Biochemist: Which surface of the target does this nanobody cover? The target is a VapC9 PIN-like domain-containing protein from Nitrososphaerota.

Target sequence: MKVLFDASFLMLSAELGKDLISLAEDAIGEKIEPYILCDSIEELKAISKHRGKRASLAKVALKLAEKMTLIKLDLEEALEVDEKLLRASRMHGLILATIDSKLMKKARETGIPVLSVGRGLKIRLEGIIP

Starting nanobody: DVQLVESGGGVVQPGGSLRLSCVASGYTSGIIFMGWYRQAPGKEREKVAHIVNGGFIDYADSAKGRFTISRDESKNTVYLQMNSLRPEDTAAYYCRAIKSGYVASYWGQGTLVTVSS

Predicted structure:
Amino acid sequence: MKVLFDASFLMLSAELGKDLISLAEDAIGEKIEPYILCDSIEELKAISKHRGKRASLAKVALKLAEKMTLIKLDLEEALEVDEKLLRASRMHGLILATIDSKLMKKARETGIPVLSVGRGLKIRLEGIIP
Amino acid sequence: DVQLVESGGGVVQPGGSLRLSCVASGYTSGIIFMGWYRQAPGKEREKVAHIVNGGFIDYADSAKGRFTISRDESKNTVYLQMNSLRPEDTAAYYCRAIKSGYVASYWGQGTLVTVSS
């Protein structure tokens, strides 16, 4: 399964001290090929430059991202990261992994399949799986 | 919620063929994944093949070129055509389904395949 992860998903994995990708693989019973946008890396880097707990979690999230395939989305128009995530998921046939409820809603409305984590660390998978 | 019933197992000679069927019944709306798994005595259960609701098919290396998974949407049925069977294909074969939402696996009770001379 090819999955595009956003910064929110990696930050949750860092916060919990748990490999949420492996948890998702175990729950689904399928290997995950993980992808991340350059823009999501830049978001994590910006957070990591501050001091405190959140910055420390962003540094852990960046280490998790080192194993992922990088996508650089060069578009003529400036888009928010959420719109780039939706565009990249459609263009490359990717499942979008996020915990951001606004992004999940947009993904459902535009037919992008979603991998998420719900209550009790239960894995959710919705949409047309490529 | 979803019930899966496998059929088509039996005893065949090496080089023979079998066609397994898995019929899904009950609350079958929202199935996003169906697949075949097998477990030989004393071994861990392993994937054989699967098909997702987007139409993508994946085979384990042991099944490639010999086995074919297919789907009849009108009957909520998934098939496994097994050709060129070998003694090492001897196992209980299980059907698995996943529904949309919180990931939960539904399993059939299995059908036995024995390949011996």

Structural biologist: It covers the strand and tail from Lys122 to Pro130, and a helix end and loop from Ala27 to Glu30. Numbering runs sequentially along each chain, without an antibody scheme. Every structure and outcome here is predicted, and no binding has been measured. Each round changes binder residues in the best design so far, the incumbent.

Biochemist: Should I expect Gly55 to Ala and Phe56 to Tyr, in CDR2, to boost binding?

Structural biologist: Yes, a boost is predicted, and this becomes the incumbent. The pose shifts: the ring at 56 leaves the target's Pro130 for Gly93, Leu94 and Pro113, which plausibly offer it a broader surface. Position 55 has no lasting contact before or after, but neither change is tested alone.

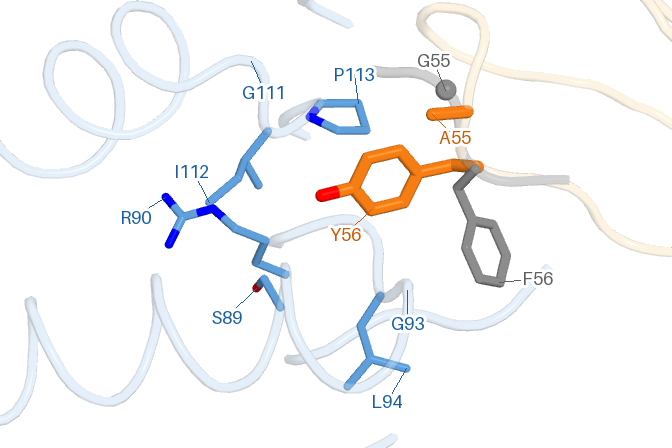
Phe56 to Tyr and Gly55 to Ala near target Gly93, Leu94 and Pro113, with the old binder laid onto the new pose, old side chains gray, new orange and target residues blue. In every panel, a dashed line is a polar contact in that particular model; the text goes by what most predictions agree on, which may be fewer bonds.

Biochemist: Do Ile32 to Ala in CDR1 and Val103 to Phe in CDR3 raise, lower or preserve binding?

Structural biologist: They lower predicted binding sharply, leaving no reliable pose. In the incumbent, Ile32 rests on the target's Leu125 to Gly127, while Val103 meets Ile28 and pairs backbones with Ile123. Alanine may be too small, or phenylalanine too bulky.

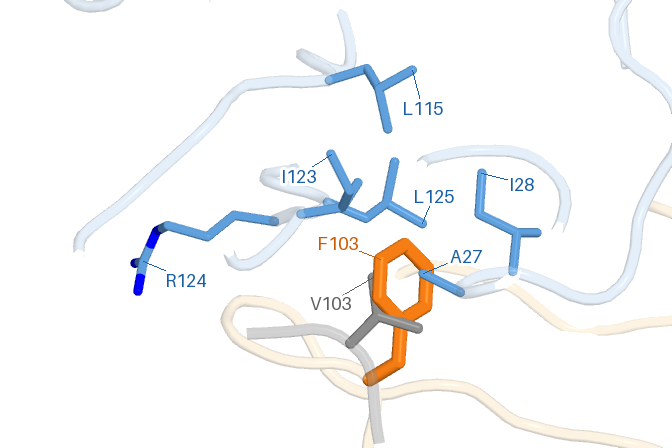
Val103 to Phe near target Ile28 and Ile123.

Biochemist: How would you characterise Ile31 to Thr with Ser100 to Gly?

Structural biologist: Unfavourable: predicted binding suffers greatly. Ile31 only grazes the target's Ile129, and threonine makes no stable contact. Ser100 in CDR3 hydrogen-bonds to the target's Glu126 and Gly127 backbone; glycine loses those bonds, probably the greater cost.

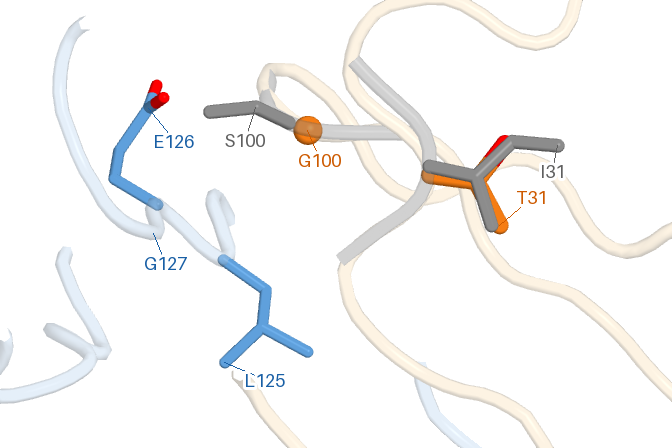
Ser100 to Gly and Ile31 to Thr near target Leu125, Glu126 and Gly127.

Biochemist: Should I expect a gain from Asp58 to Val and Tyr102 to Gln?

Structural biologist: No, expect a steep decline. Valine removes a negative charge near the target's Glu30, but also a hydrogen bond to its Met1 backbone. Tyr102 lies against the target's Gly118, Lys122 and Arg124 and bonds to the Arg119 backbone, whereas glutamine merely brushes that area.

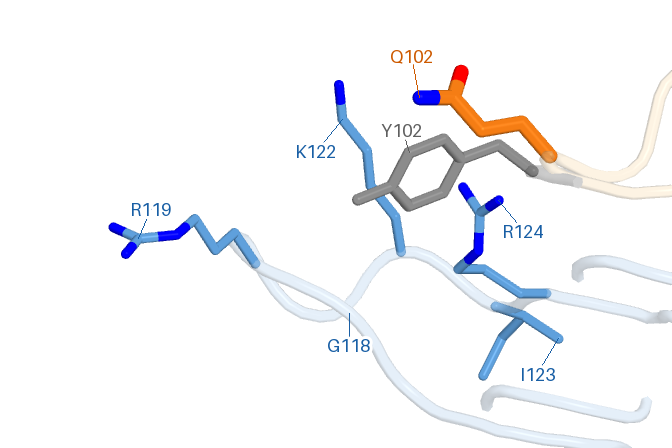
Tyr102 to Gln near target Arg119, Lys122 and Arg124.

Biochemist: Which way does binding move with Val52 to Leu, Asn53 to Tyr, Arg96 to Leu and Gly101 to Lys?

Structural biologist: Far down in the prediction, with no trustworthy pose. Val52 normally touches the target's Pro113, Asn53 bonds to its Gly111 and Ile128 backbones, Arg96 to its Ile28 backbone, and Gly101 pairs with Leu125. Leucine cannot replace arginine's hydrogen bond, though any of these changes could be responsible.

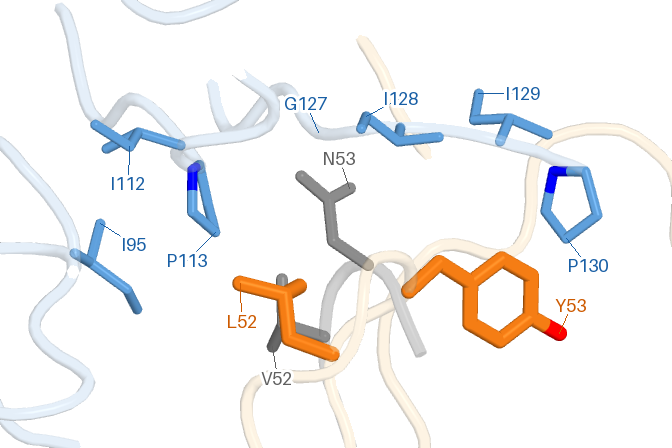
Asn53 to Tyr and Val52 to Leu near target Pro113 and Ile128.

Biochemist: What is the effect of Tyr56 to His and Tyr102 to Gly?

Structural biologist: Strongly unfavourable for predicted binding. Histidine keeps tyrosine's partners and adds a bond to the target's Leu94 backbone. Gly102 gains a backbone bond to the target's Leu125 but gives up all the ring's packing, which I suspect outweighs both additions.

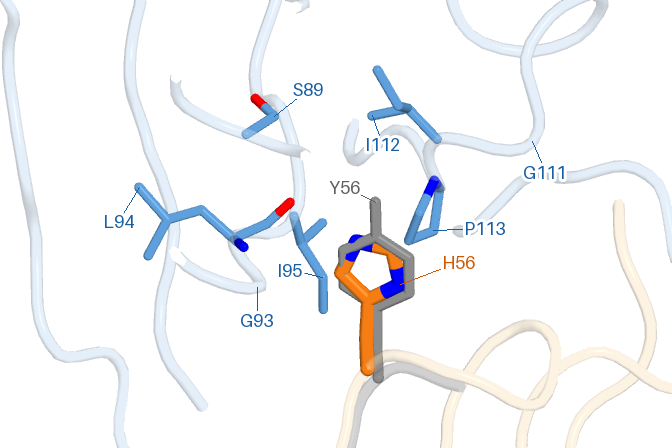
Tyr56 to His near target Gly93, Leu94 and Pro113.

Biochemist: Should Ile32 to Val and Gly101 to Ala boost binding?

Structural biologist: No, expect a large drop. Valine loses touch with the target's Glu126, and alanine keeps the backbone bond to Leu125. Such modest differences hardly explain the result, though a methyl at 101 might strain the loop.

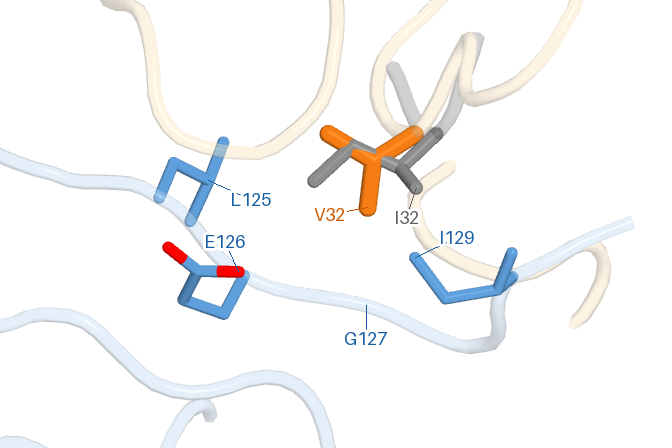
Ile32 to Val near target Leu125, Glu126 and Gly127.

Biochemist: Do Tyr56 to Ile and Asp58 to Phe raise, lower or preserve binding?

Structural biologist: They lower it greatly, as modelled. Isoleucine retains the target's Gly93 and Pro113 but misses Leu94. Phe58 finds no steady partner and forfeits the bond to the target's Met1, so added hydrophobicity apparently buys nothing there.

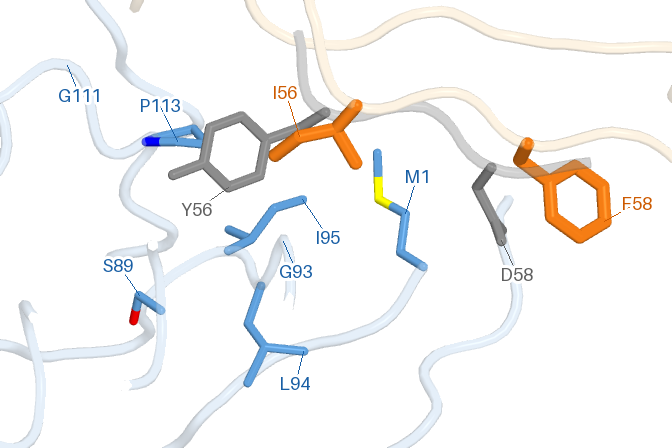
Tyr56 to Ile and Asp58 to Phe near target Met1, Gly93 and Pro113.

Biochemist: How about Ser100 to Asn with Tyr102 to Phe?

Structural biologist: Unfavourable: predicted binding suffers badly, and the pose is uncertain. Phenylalanine lacks the hydroxyl that presumably bonds to the target's Arg119 backbone, and asparagine alters the contact with Glu126 and Gly127. Why such conservative changes cost so much is unclear.

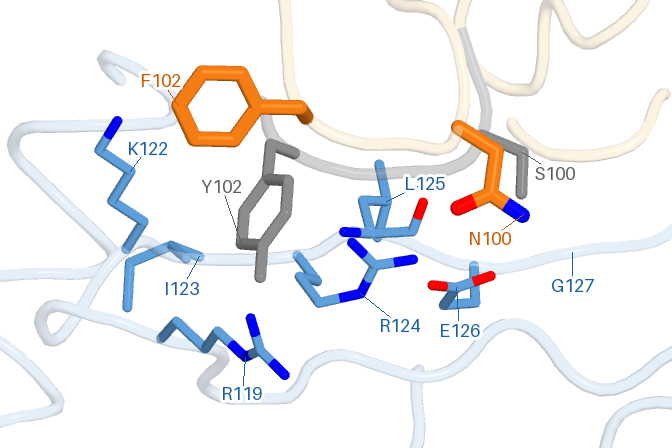
Tyr102 to Phe and Ser100 to Asn near target Arg119 and Glu126, with the variant laid onto the earlier pose.

Biochemist: Should I expect a boost from Ile31 to Val, Ile32 to Met, Ser100 to Asp and Tyr102 to Asp?

Structural biologist: No, expect a severe decline. Val31 remains marginal, Met32 extends to the target's Ile128, and Asp100 gains a salt bridge with its Arg108. But Asp102 only skims the target's Leu125, abandoning the Lys122 area, which may overwhelm those gains.

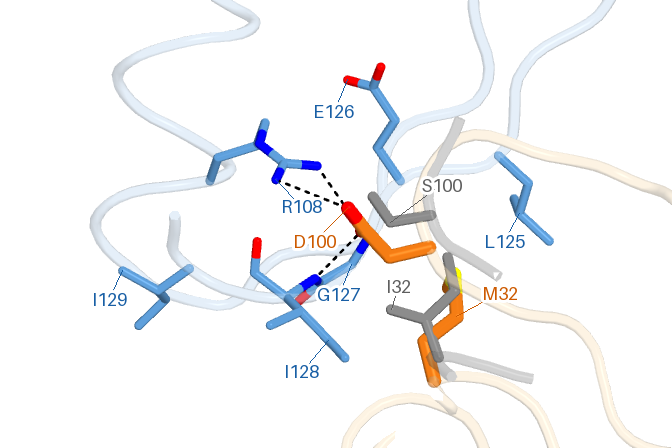
Ile32 to Met and Ser100 to Asp near target Arg108, Glu126 and Ile128.

Biochemist: Where does binding go with Asn53 to Gly, Tyr56 to Asn, Arg96 to Pro and Gly101 to Tyr?

Structural biologist: The prediction falls steeply, and no dependable pose emerges. The side chains bonding to the target's Gly111, Ile128 and Ile28 disappear, as does the ring on Pro113. Proline and a bulky 101 could also distort CDR3, so no single cause stands out.

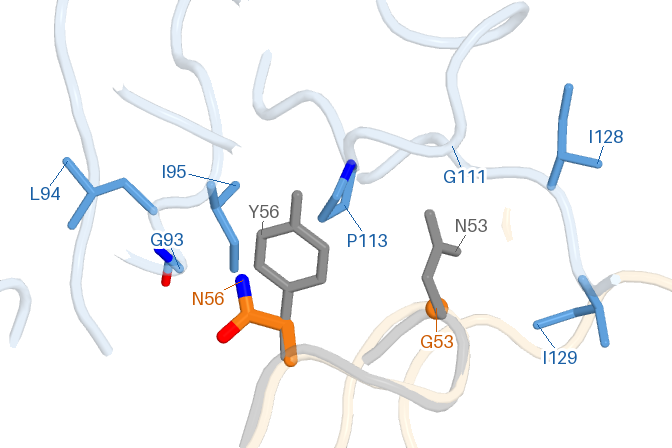
Tyr56 to Asn and Asn53 to Gly near target Leu94 and Pro113, with the variant laid onto the earlier pose.

Biochemist: How would you characterise Val52 to Ile with Tyr102 to Arg?

Structural biologist: Neutral: predicted binding is about unaltered, so the incumbent stays. Ile52 adds the target's Ile95 to its Pro113 contact. Arg102 loses the Arg119 bond but still lies along the target's Lys122, despite their like charges. Its long chain may partly substitute for the ring, or Ile52 may compensate.

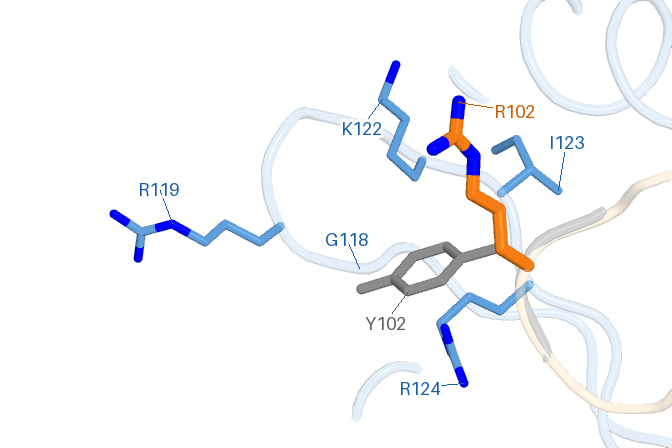
Tyr102 to Arg near target Lys122 and Arg124.

Biochemist: Should Ile32 to Val and Ser100 to Gln improve binding?

Structural biologist: No, expect a large decline, without a credible pose. Both positions normally meet the target's Glu126 and Gly127. Glutamine may be too long to reproduce serine's hydrogen bonds, but that is conjecture.

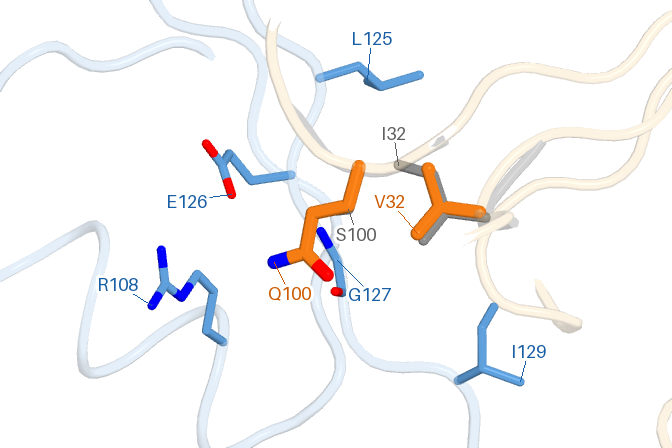
Ser100 to Gln and Ile32 to Val near target Glu126 and Gly127, with the variant laid onto the earlier pose.

Biochemist: Do Phe33 to Tyr and Gly101 to Ile raise, lower or preserve binding?

Structural biologist: They lower predicted binding drastically, and the placement is unreliable. Phe33 in CDR1 contacts the target's Met1 and Leu125, where a hydroxyl might fit poorly. Branched isoleucine could disturb the backbone pairing of 101 with Leu125.

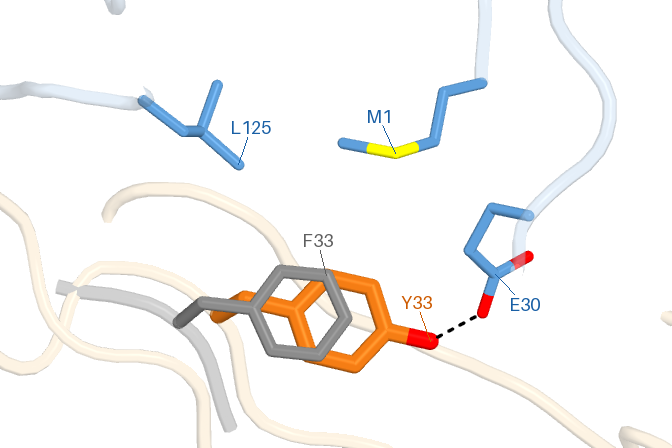
Phe33 to Tyr near target Met1, Glu30 and Leu125.

Biochemist: What is the effect of Ile32 to Trp, Asn53 to Val, Tyr56 to Phe and Tyr102 to Trp?

Structural biologist: Neutral: predicted binding holds about level, and the incumbent remains. On the target, Trp32 additionally reaches Ile95 and Pro113, Val53 trades hydrogen bonds for packing along the tail, and Phe56 adds Ser89 and Arg90. Trp102 keeps only Lys122, so gains and losses may cancel.

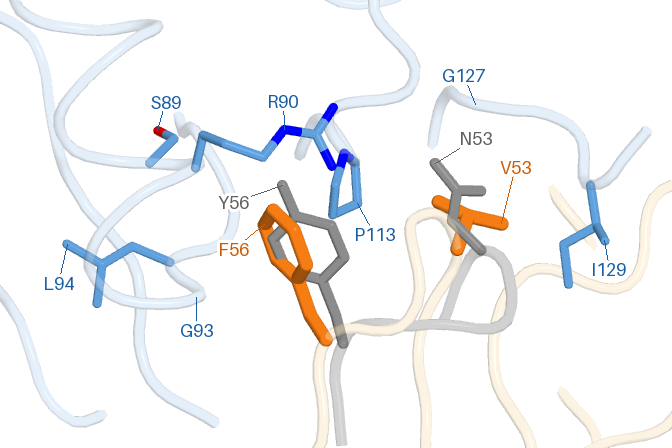
Tyr56 to Phe and Asn53 to Val near target Leu94, Pro113 and Ile129.

Biochemist: Should I expect a boost from Tyr56 to Ser and Lys99 to Asn?

Structural biologist: No, expect a decline. Serine leaves the target's Gly93, Leu94 and Pro113 and just grazes Pro130, while Asn99 loses lysine's faint contact with Leu125. Several contacts revert to the starting arrangement, suggesting that a larger residue at 56 helps hold the shifted pose.

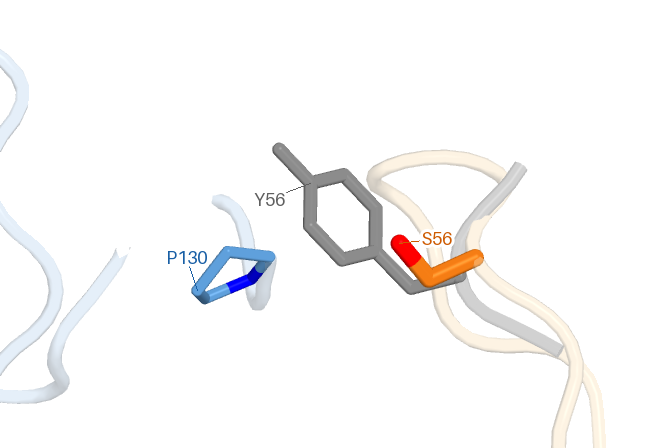
Tyr56 to Ser near target Pro130, with the old binder laid onto the new pose.

Biochemist: Which way does binding move with Ile32 to Val, Asn53 to Gly, Gly54 to Leu and Ser100 to Asn?

Structural biologist: Up, in the prediction, and all four pass into the new incumbent. The changed residues hardly explain it. Val32 keeps the target's Leu125 and Glu126, Gly53 loses its predecessor's hydrogen bonds, Leu54 has no stable partner, and Asn100 bonds only to the Gly127 backbone. Elsewhere, binder Val52 gains Ile95 and Arg96 forms a salt bridge with Glu30, though that bridge also appears in poorer variants. Val32, Gly53 and Asn100 each featured in earlier declines, so context seems to matter.

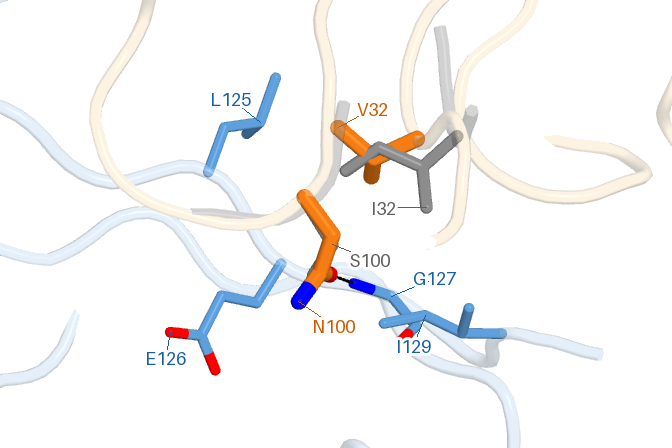
Ile32 to Val and Ser100 to Asn near target Leu125, Glu126 and Gly127.

Biochemist: How would you characterise Phe33 to Ile, Asn100 to Tyr, Tyr102 to Asp and Val103 to Ile?

Structural biologist: Very unfavourable for predicted binding, with no convincing pose. The rings against the target's Met1 and Lys122 go, as does the asparagine bonding to Gly127, and the side chain facing Ile28 grows. Losing so many supports together probably undoes the fit.

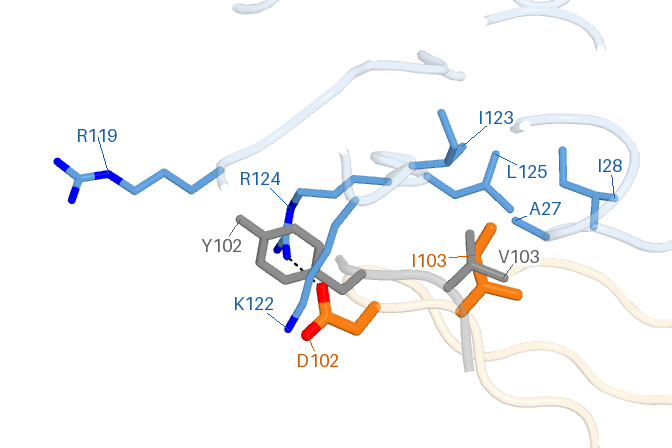
Val103 to Ile and Tyr102 to Asp near target Ile28, Lys122 and Ile123.

Biochemist: Which design comes out best?

Structural biologist: The one carrying Val32, Gly53, Leu54, Ala55, Tyr56 and Asn100. It is predicted to bind far better than the start, with a confidently modelled interface.

Its sequence: DVQLVESGGGVVQPGGSLRLSCVASGYTSGIVFMGWYRQAPGKEREKVAHIVGLAYIDYADSAKGRFTISRDESKNTVYLQMNSLRPEDTAAYYCRAIKNGYVASYWGQGTLVTVSS

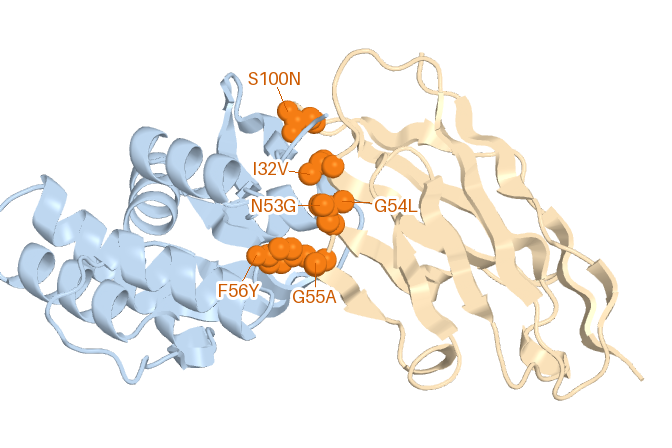
The whole final complex, target pale blue and binder pale orange, with side chains that differ from the start as orange spheres.

Biochemist: So what does this target want from a binder?

Structural biologist: The predictions favour a CDR3 that pairs with the target's strand, Gly101 with Leu125 and Val103 with Ile123. Beside them, they favour a small hydrogen-bonding residue at 100 and tyrosine at 102, although arginine and tryptophan there hold level alongside other changes.

They also favour a large aromatic at binder 56 against the target's Gly93, Leu94 and Pro113, hydrophobic residues at 32 and 52, and Phe33 against Met1. Binder Tyr37, Lys47, His50 and Arg96 surround the target's Glu30 with hydrogen-bond donors and positive charge, while Asp58 bonds to the Met1 backbone.

They argue against a side chain at 101, extra bulk at 103, small or acidic residues at 102, and hydrophobic replacements at 58 or 96. Since changes always come in groups, these position-by-position preferences remain inferences.